Biochemist: The target is ribosomal RNA small subunit methyltransferase D, from Gammaproteobacteria.

Target sequence: MTNQANTLRIVAGDLRSRRITFPANGAIRPTGDRIRETLFNWLQGRTHNSVCLDLFAGSGALGIEAISRGANEVMFIEKESSIASALRSNLELLNITNGHVIDADALSWIKAHNSAKPFDIVFLDPPFSSELLVESCELLERSDMLSSQCRIYIELAQSISEIKLPTNWKSVKGKQAGHIYYYLISREVQ

Starting binder: MKIRLEIELERKEGESDEEFDKRIDKHLETFVKVLEKEGVPLAVVLSPPSPSDEPAKLAVNIETEELKEKLRKLSLKEFKKLEQ

Here is the predicted structure of the unmutated complex.
Amino acid sequence: MTNQANTLRIVAGDLRSRRITFPANGAIRPTGDRIRETLFNWLQGRTHNSVCLDLFAGSGALGIEAISRGANEVMFIEKESSIASALRSNLELLNITNGHVIDADALSWIKAHNSAKPFDIVFLDPPFSSELLVESCELLERSDMLSSQCRIYIELAQSISEIKLPTNWKSVKGKQAGHIYYYLISREVQ
Amino acid sequence: MKIRLEIELERKEGESDEEFDKRIDKHLETFVKVLEKEGVPLAVVLSPPSPSDEPAKLAVNIETEELKEKLRKLSLKEFKKLEQ
């Protein structure tokens, strides 16, 4: 059995059928094709002209798919410099000019970030920690970063009922694939 | 210094989109194995949207300064082999 886990395919949009590779050694676990297809079906027309945040970017699978499907801009946050550099190289190879990679810790970045444009779509797929997810959600909601119509994607190793989210956040879609639970969230803003 | 390498794959006459995609994936898998062995981290397949008769392209960026740094850690004998 050969090692082939280090590639991914863009599912739809202007970049469909493109493949990218990403650094080896199991540091990156990109969201699978089927989950990405389901997520972007849930998002439908919301992706077009959207401003997106991929807060735990990794390979960039989610943010790159959003760009392929017509997102206006994607911000990718990646803590590991080698992974961020690989993502920048892939964006360059794909001729993507509206994806911006920041080498940063996600929580630190949220606290320091001042955005002229609020985000319409946020992808939250943190590695192996519900505590990091919970803290990210709290910081994001208290920030000025989220548009009133923002949709938040959350990927978990457990049911969302087992974690505490901001009280104005509501799951509008959810599904389980093996050990992965994934959800699309909306915000109620007054 | 960056070096961009491209390899083109042409669609065979009568080859369906699905058949071409599978052949692209096989070539990419082989290419990834070679890149990993040589320590070069990234490649992309730049195929046109289907349907198209245009060739698929396999592209990679190589950071020559990064490669030089890796080679500095090799023994002199092994370093000379890599330059051949």

Structural biologist: Every structure here is predicted, and every judgment of binding is computed from those structures rather than measured.

Biochemist: With P to H at binder position 41, how does binding compare with the start?

Structural biologist: It is predicted to be comparable, so we keep the start. That design has no reliable placement on the target, and the new loop histidine only grazes target T21.

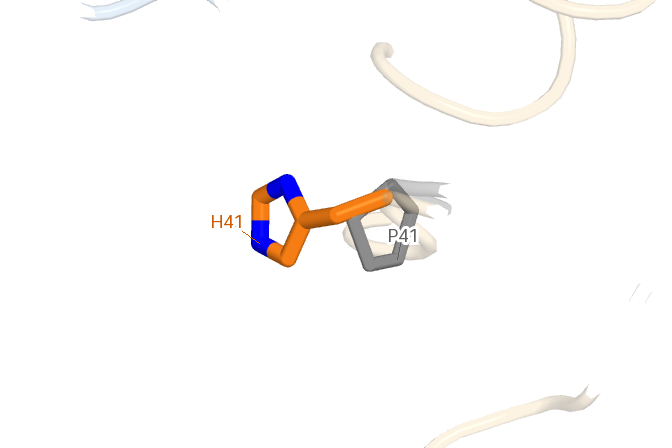
P to H at position 41, with no target residue nearby; close-ups show old side chains gray, new ones orange and target residues blue. These views use one predicted model apiece and draw its polar contacts as dashes; the text counts only contacts that most of the models share.

Biochemist: If D to I at position 21 is the only difference, does binding stay the same?

Structural biologist: No, predicted binding decreases. The first helix loses an acid, but neither version docks convincingly, so contacts can't explain it.

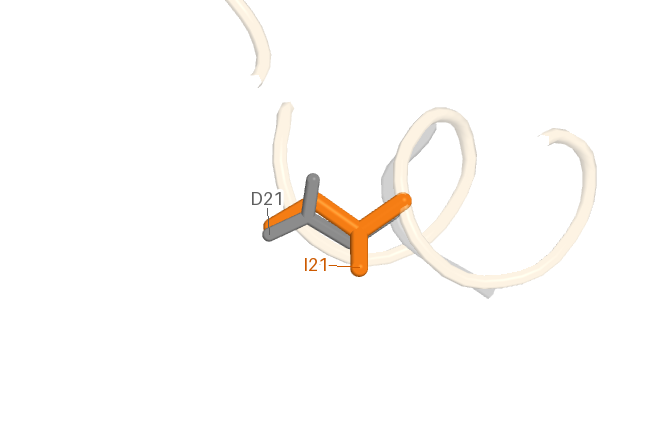
D to I at position 21, with no target residue nearby.

Biochemist: Is binding lost with L to F at position 28?

Structural biologist: No, it is predicted to be about unchanged. A larger hydrophobic group on that helix leaves the placement unresolved.

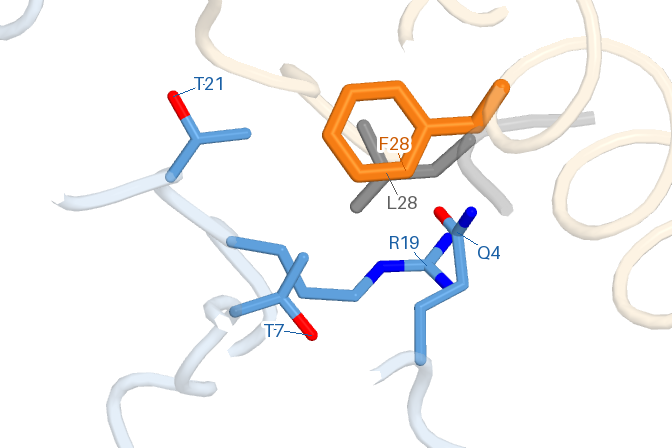
L to F at position 28, with target Q4, T7, R19 and T21.

Biochemist: Could D to F at position 25 give a tighter hold?

Structural biologist: No, the modelled hold is looser. Another helix acid is gone, still without a dependable pose.

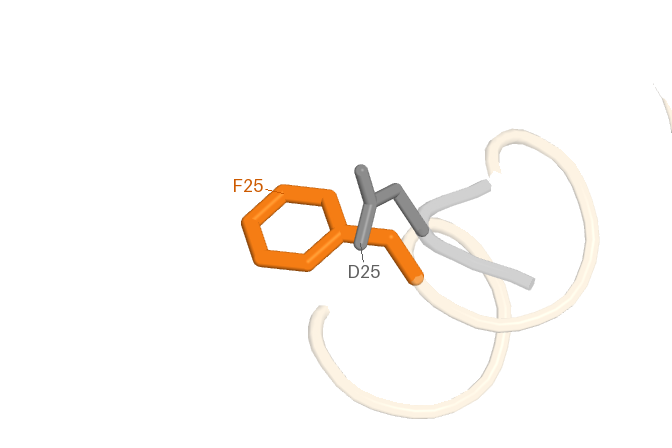
D to F at position 25, with no target residue nearby.

Biochemist: Would P to Y at position 49 improve our binder?

Structural biologist: No, it is a predicted setback. Losing proline might loosen this loop, but there are no trustworthy contacts to interpret.

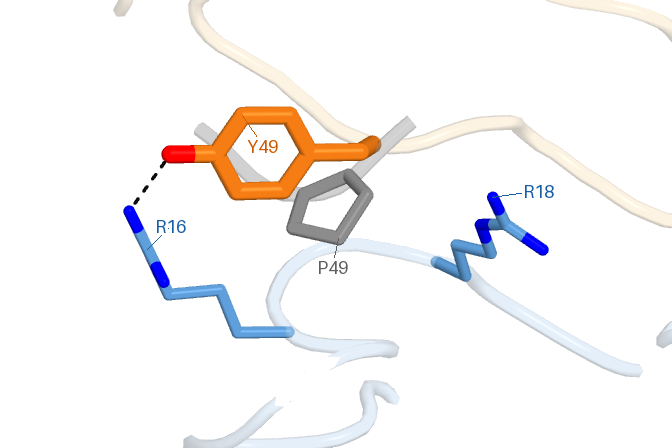
P to Y at position 49, with target R16 and R18.

Biochemist: How does D to W at position 21 compare?

Structural biologist: It is expected to bind worse, and docking stays uncertain. Both hydrophobic replacements trail aspartate, hinting that this position prefers charge or polarity.

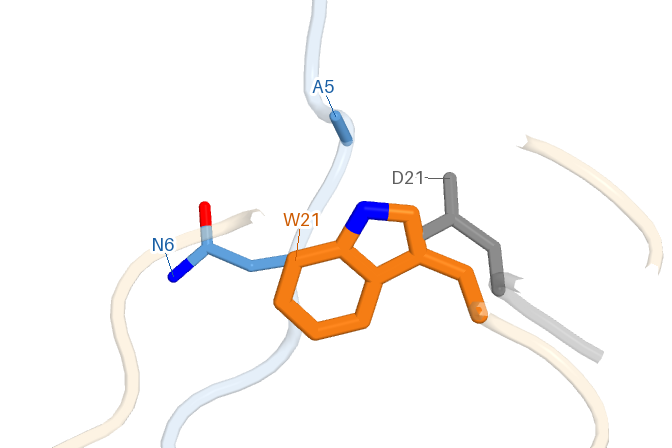
D to W at position 21, with target A5 and N6.

Biochemist: With only V to A at position 60, is binding unchanged?

Structural biologist: No, predicted binding increases, and this becomes the working design. The binder now has a definite pose, with A60 on its third strand brushing target L93. So faint a contact hardly explains the gain.

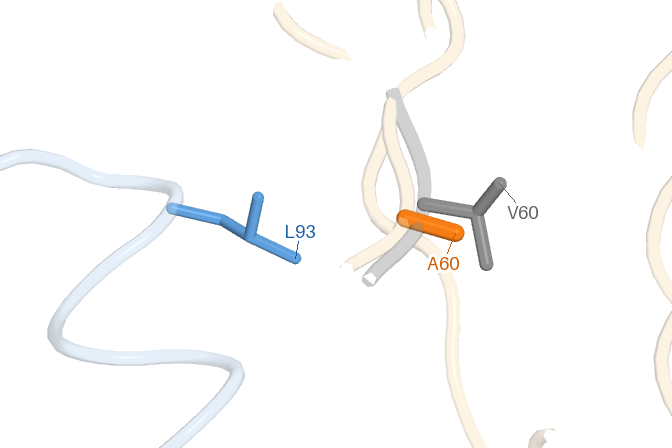
V to A at position 60, with target L93.

Biochemist: Do we lose binding with K to M at position 2?

Structural biologist: No, we gain predicted binding and carry the swap forward. The lysine's salt bridge with target E92 goes, and methionine finds no lasting partner. However, binder R4 gains a hydrogen bond to the target's L93 backbone, and binder L28 settles against target R19, so the benefit may be indirect.

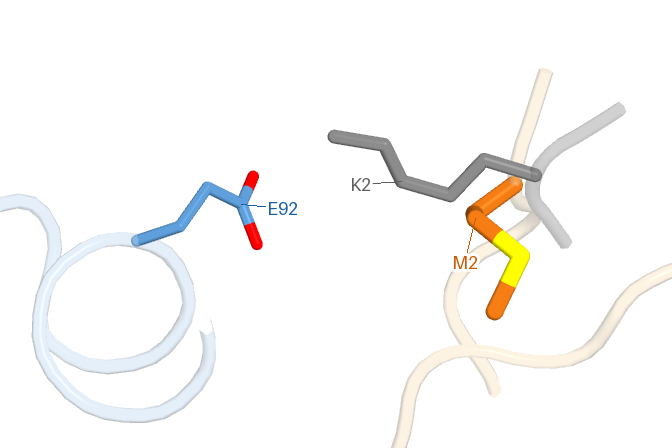
K to M at position 2, with target E92.

Biochemist: Could K to T at position 33 tighten the hold?

Structural biologist: No, the computed hold loosens. Neither side chain steadily touches the target, and binder L28 even gains contact with target T7. Threonine suits helices less well, which might contribute, but the contacts offer no reason.

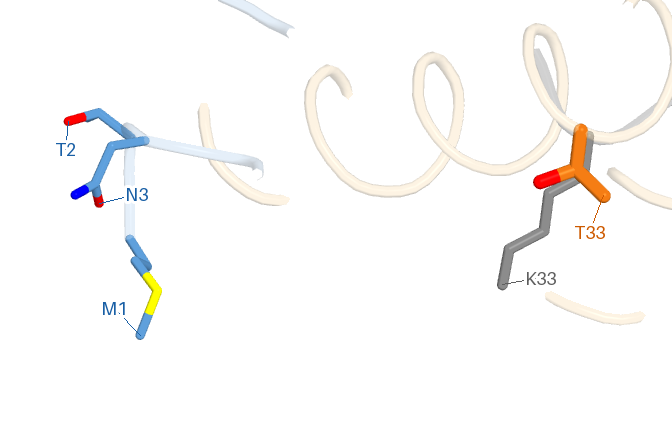
K to T at position 33, with target M1, T2 and N3.

Biochemist: Would combining R to P at position 4, D to N at 25 and L to V at 28 be an improvement?

Structural biologist: No, it is a large predicted setback, with no reliable pose left. In the working design, R4 on the first strand forms a salt bridge with target E92 and both hydrogen-bonds to and lies against L93. Binder D25 pairs with target R19, while binder L28 covers R19 and T21. Any of the swaps could be responsible.

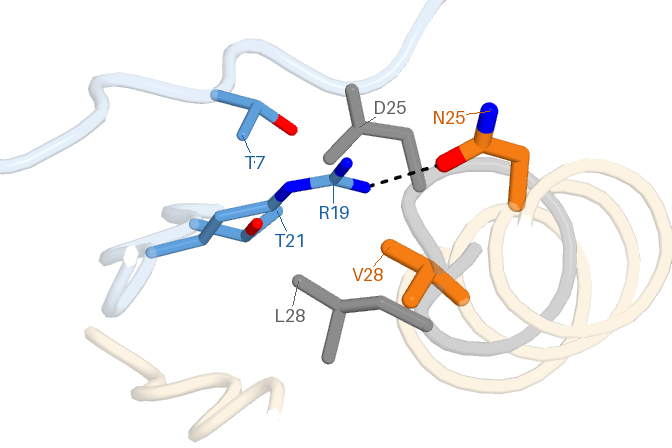
L to V at position 28 and D to N at 25, with target T7, R19 and T21.

Biochemist: How does a variant with R to V at position 4, I to Q at 24 and E to I at 36 compare?

Structural biologist: It is predicted to bind far worse, and its placement becomes uncertain. Besides replacing R4, it alters I24, which rests on target R19, and E36, which skims target A5. This variant alone can't separate their effects.

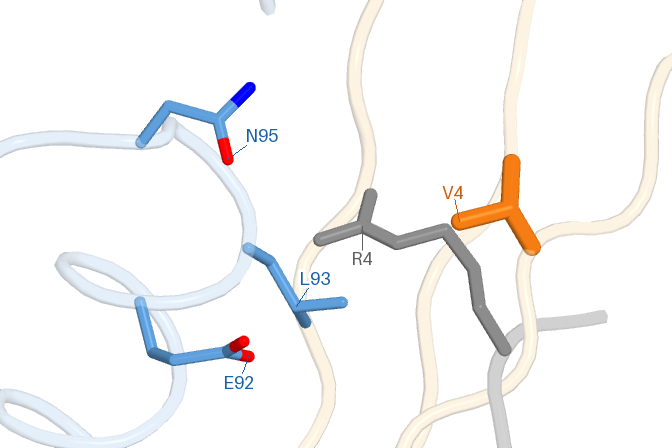
R to V at position 4, laid onto the working design's pose, with target E92, L93 and N95.

Biochemist: If R to W at position 4 is the sole change, does binding hold steady?

Structural biologist: No, predicted binding falls sharply, and the pose is lost. Tryptophan offers bulk but no positive charge for target E92. Every variant replacing R4 fares badly, suggesting that arginine's reach and polar tip help anchor this pose.

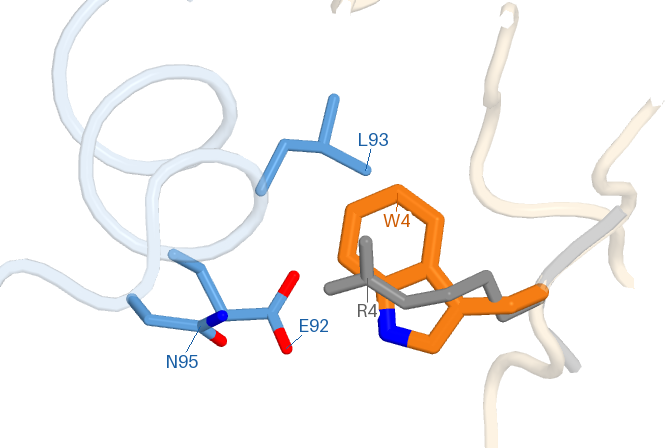
R to W at position 4, laid onto the working design's pose, with target E92, L93 and N95.

Biochemist: Is binding lost with L to P at position 42?

Structural biologist: No, predicted binding improves, making this the working design. Proline keeps leucine's contacts with target F22 and A86 and adds T21, which binder V32 now meets too. Its ring may stiffen the loop in a useful shape.

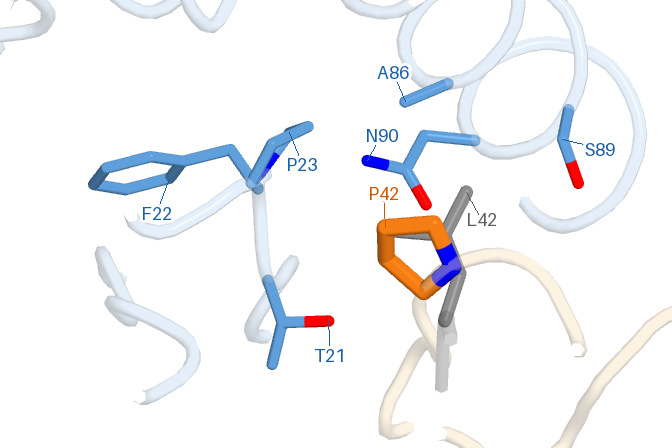
L to P at position 42, with target T21, F22, P23, A86, S89 and N90.

Biochemist: Could A to R at position 43, V to E at 45 and P to M at 48 together strengthen the hold?

Structural biologist: No, the modelled hold is much looser, with no convincing pose. Binder A43 and V45 normally make backbone hydrogen bonds with target T21 and R19, pairing like neighboring strands, while P48 grazes target S17 and R18. Long, charged side chains may disrupt that pairing, though no single swap can be blamed.

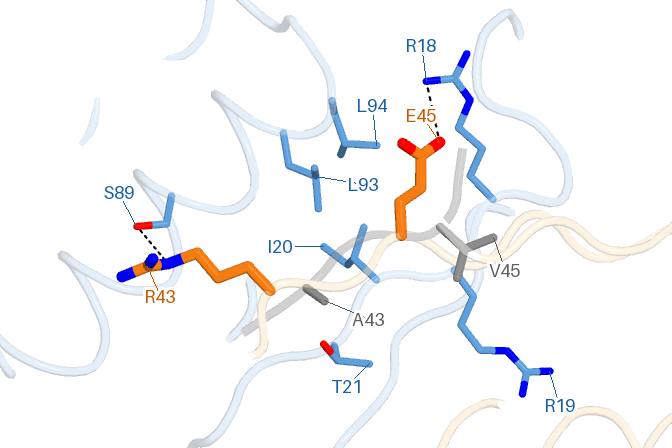
V to E at position 45 and A to R at 43, with target R18 through T21, S89, L93 and L94.

Biochemist: Would V to W at position 45 alone be an improvement?

Structural biologist: No, it is a major predicted setback. Tryptophan still touches target R19 and reaches N90 and L93, but the backbone bond to R19 disappears. Binder D21 and I24 also lose contacts with R19, and binder V44 leaves target L94. The bulky ring probably pries the strands apart.

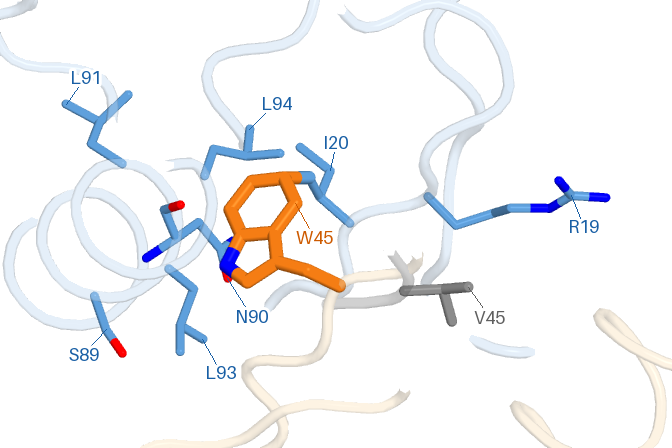
V to W at position 45, with target R19, I20, S89, N90, L91, L93 and L94.

Biochemist: How does going back, A to V at position 60, compare?

Structural biologist: Predicted binding is comparable, and A60 stays. Either residue only brushes target L93, although binder S47 loses a hydrogen bond to target R19. Alanine's earlier advantage apparently depends on the surrounding sequence.

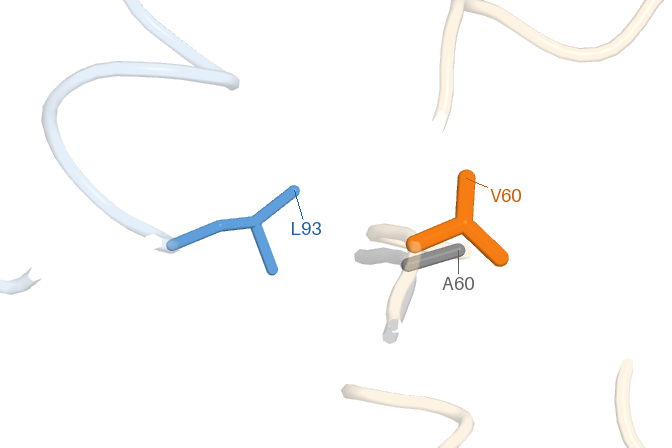
A to V at position 60, with target L93.

Biochemist: With just K to M at position 37, does binding remain the same?

Structural biologist: Yes, about the same in the prediction, and we keep K37. Neither side chain at this helix position engages the target consistently.

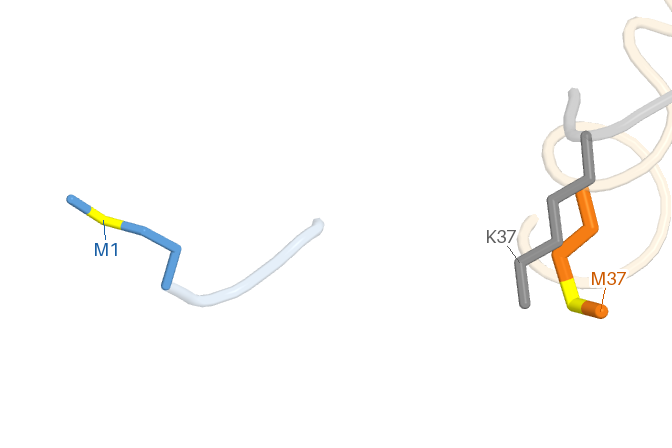
K to M at position 37, with target M1.

Biochemist: Is binding lost with I to Q at position 24, E to I at 36 and S to T at 47?

Structural biologist: No, there is a large predicted gain, and all three are kept. Q24 loosens isoleucine's contact with target R19, while I36 lies against target N3 and Q4, where glutamate only skimmed Q4. T47 rests on target R18, giving up serine's hydrogen bonds to S17, R18 and R19.

The pose also shifts. Binder P42 trades its packing on target T21, F22 and A86 for packing on A5 and hydrogen bonds to T21 and F22. Binder V44 and L46 take over the backbone pairing with T21 and R19. That new alignment may explain the gain, but no swap earns individual credit. The swaps at 24 and 36 also accompanied the earlier loss of R4, which likely caused that variant's decline.

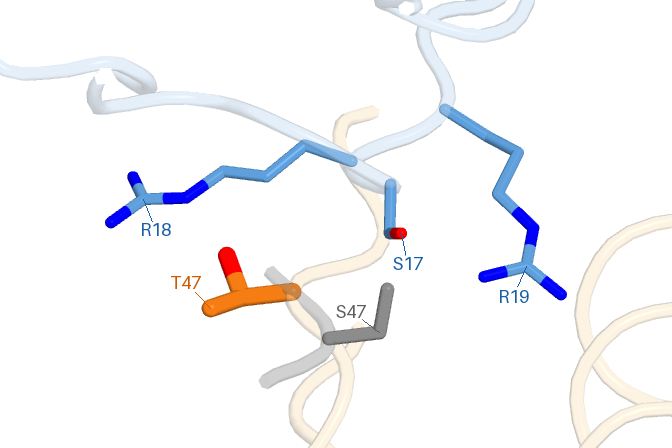
S to T at position 47, with target S17, R18 and R19.

Biochemist: Which design comes out best overall?

Structural biologist: That one, with a confident modelled interface and far better predicted binding than the start. It carries M2, Q24, I36, P42, T47 and A60.

Final binder: MMIRLEIELERKEGESDEEFDKRQDKHLETFVKVLIKEGVPPAVVLTPPSPSDEPAKLAANIETEELKEKLRKLSLKEFKKLEQ

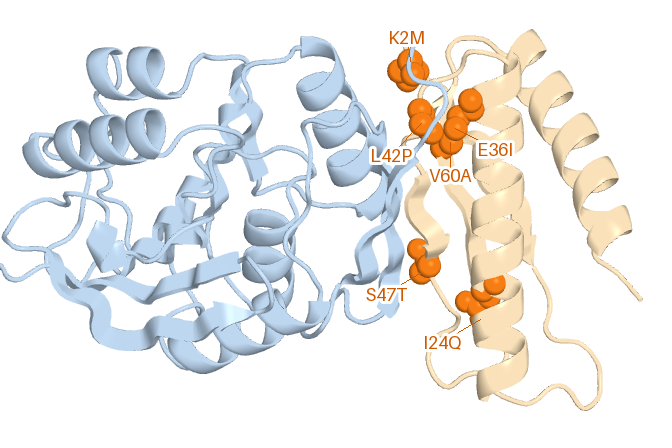
The final complex, with the target pale blue, the binder pale orange and side chains differing from the start as orange spheres.

Biochemist: So what does this target want from a binder?

Structural biologist: The predictions favor a strand that pairs with the target's R19 to F22 stretch, here through the backbones of binder P42, V44 and L46. Proline suits the loop leading in, and compact, uncharged side chains follow: A43 against target A86, V45 against N90, L93 and L94, and T47 and P48 against R18.

On the binder's helix, they favor the acids D21 and D25, which form salt bridges with target R9 and R19. Hydrophobic L28 and V32 cover target T21, and I36 meets N3 and Q4. Beside the target's helix, keep binder R4, which in the final pose rests on L93, and polar N61, which hydrogen-bonds to S89 and E92.

The predictions argue against replacing R4, making positions 21 or 25 hydrophobic, putting a bulky ring at 45 and, less certainly, crowding the pairing strand with long, charged side chains.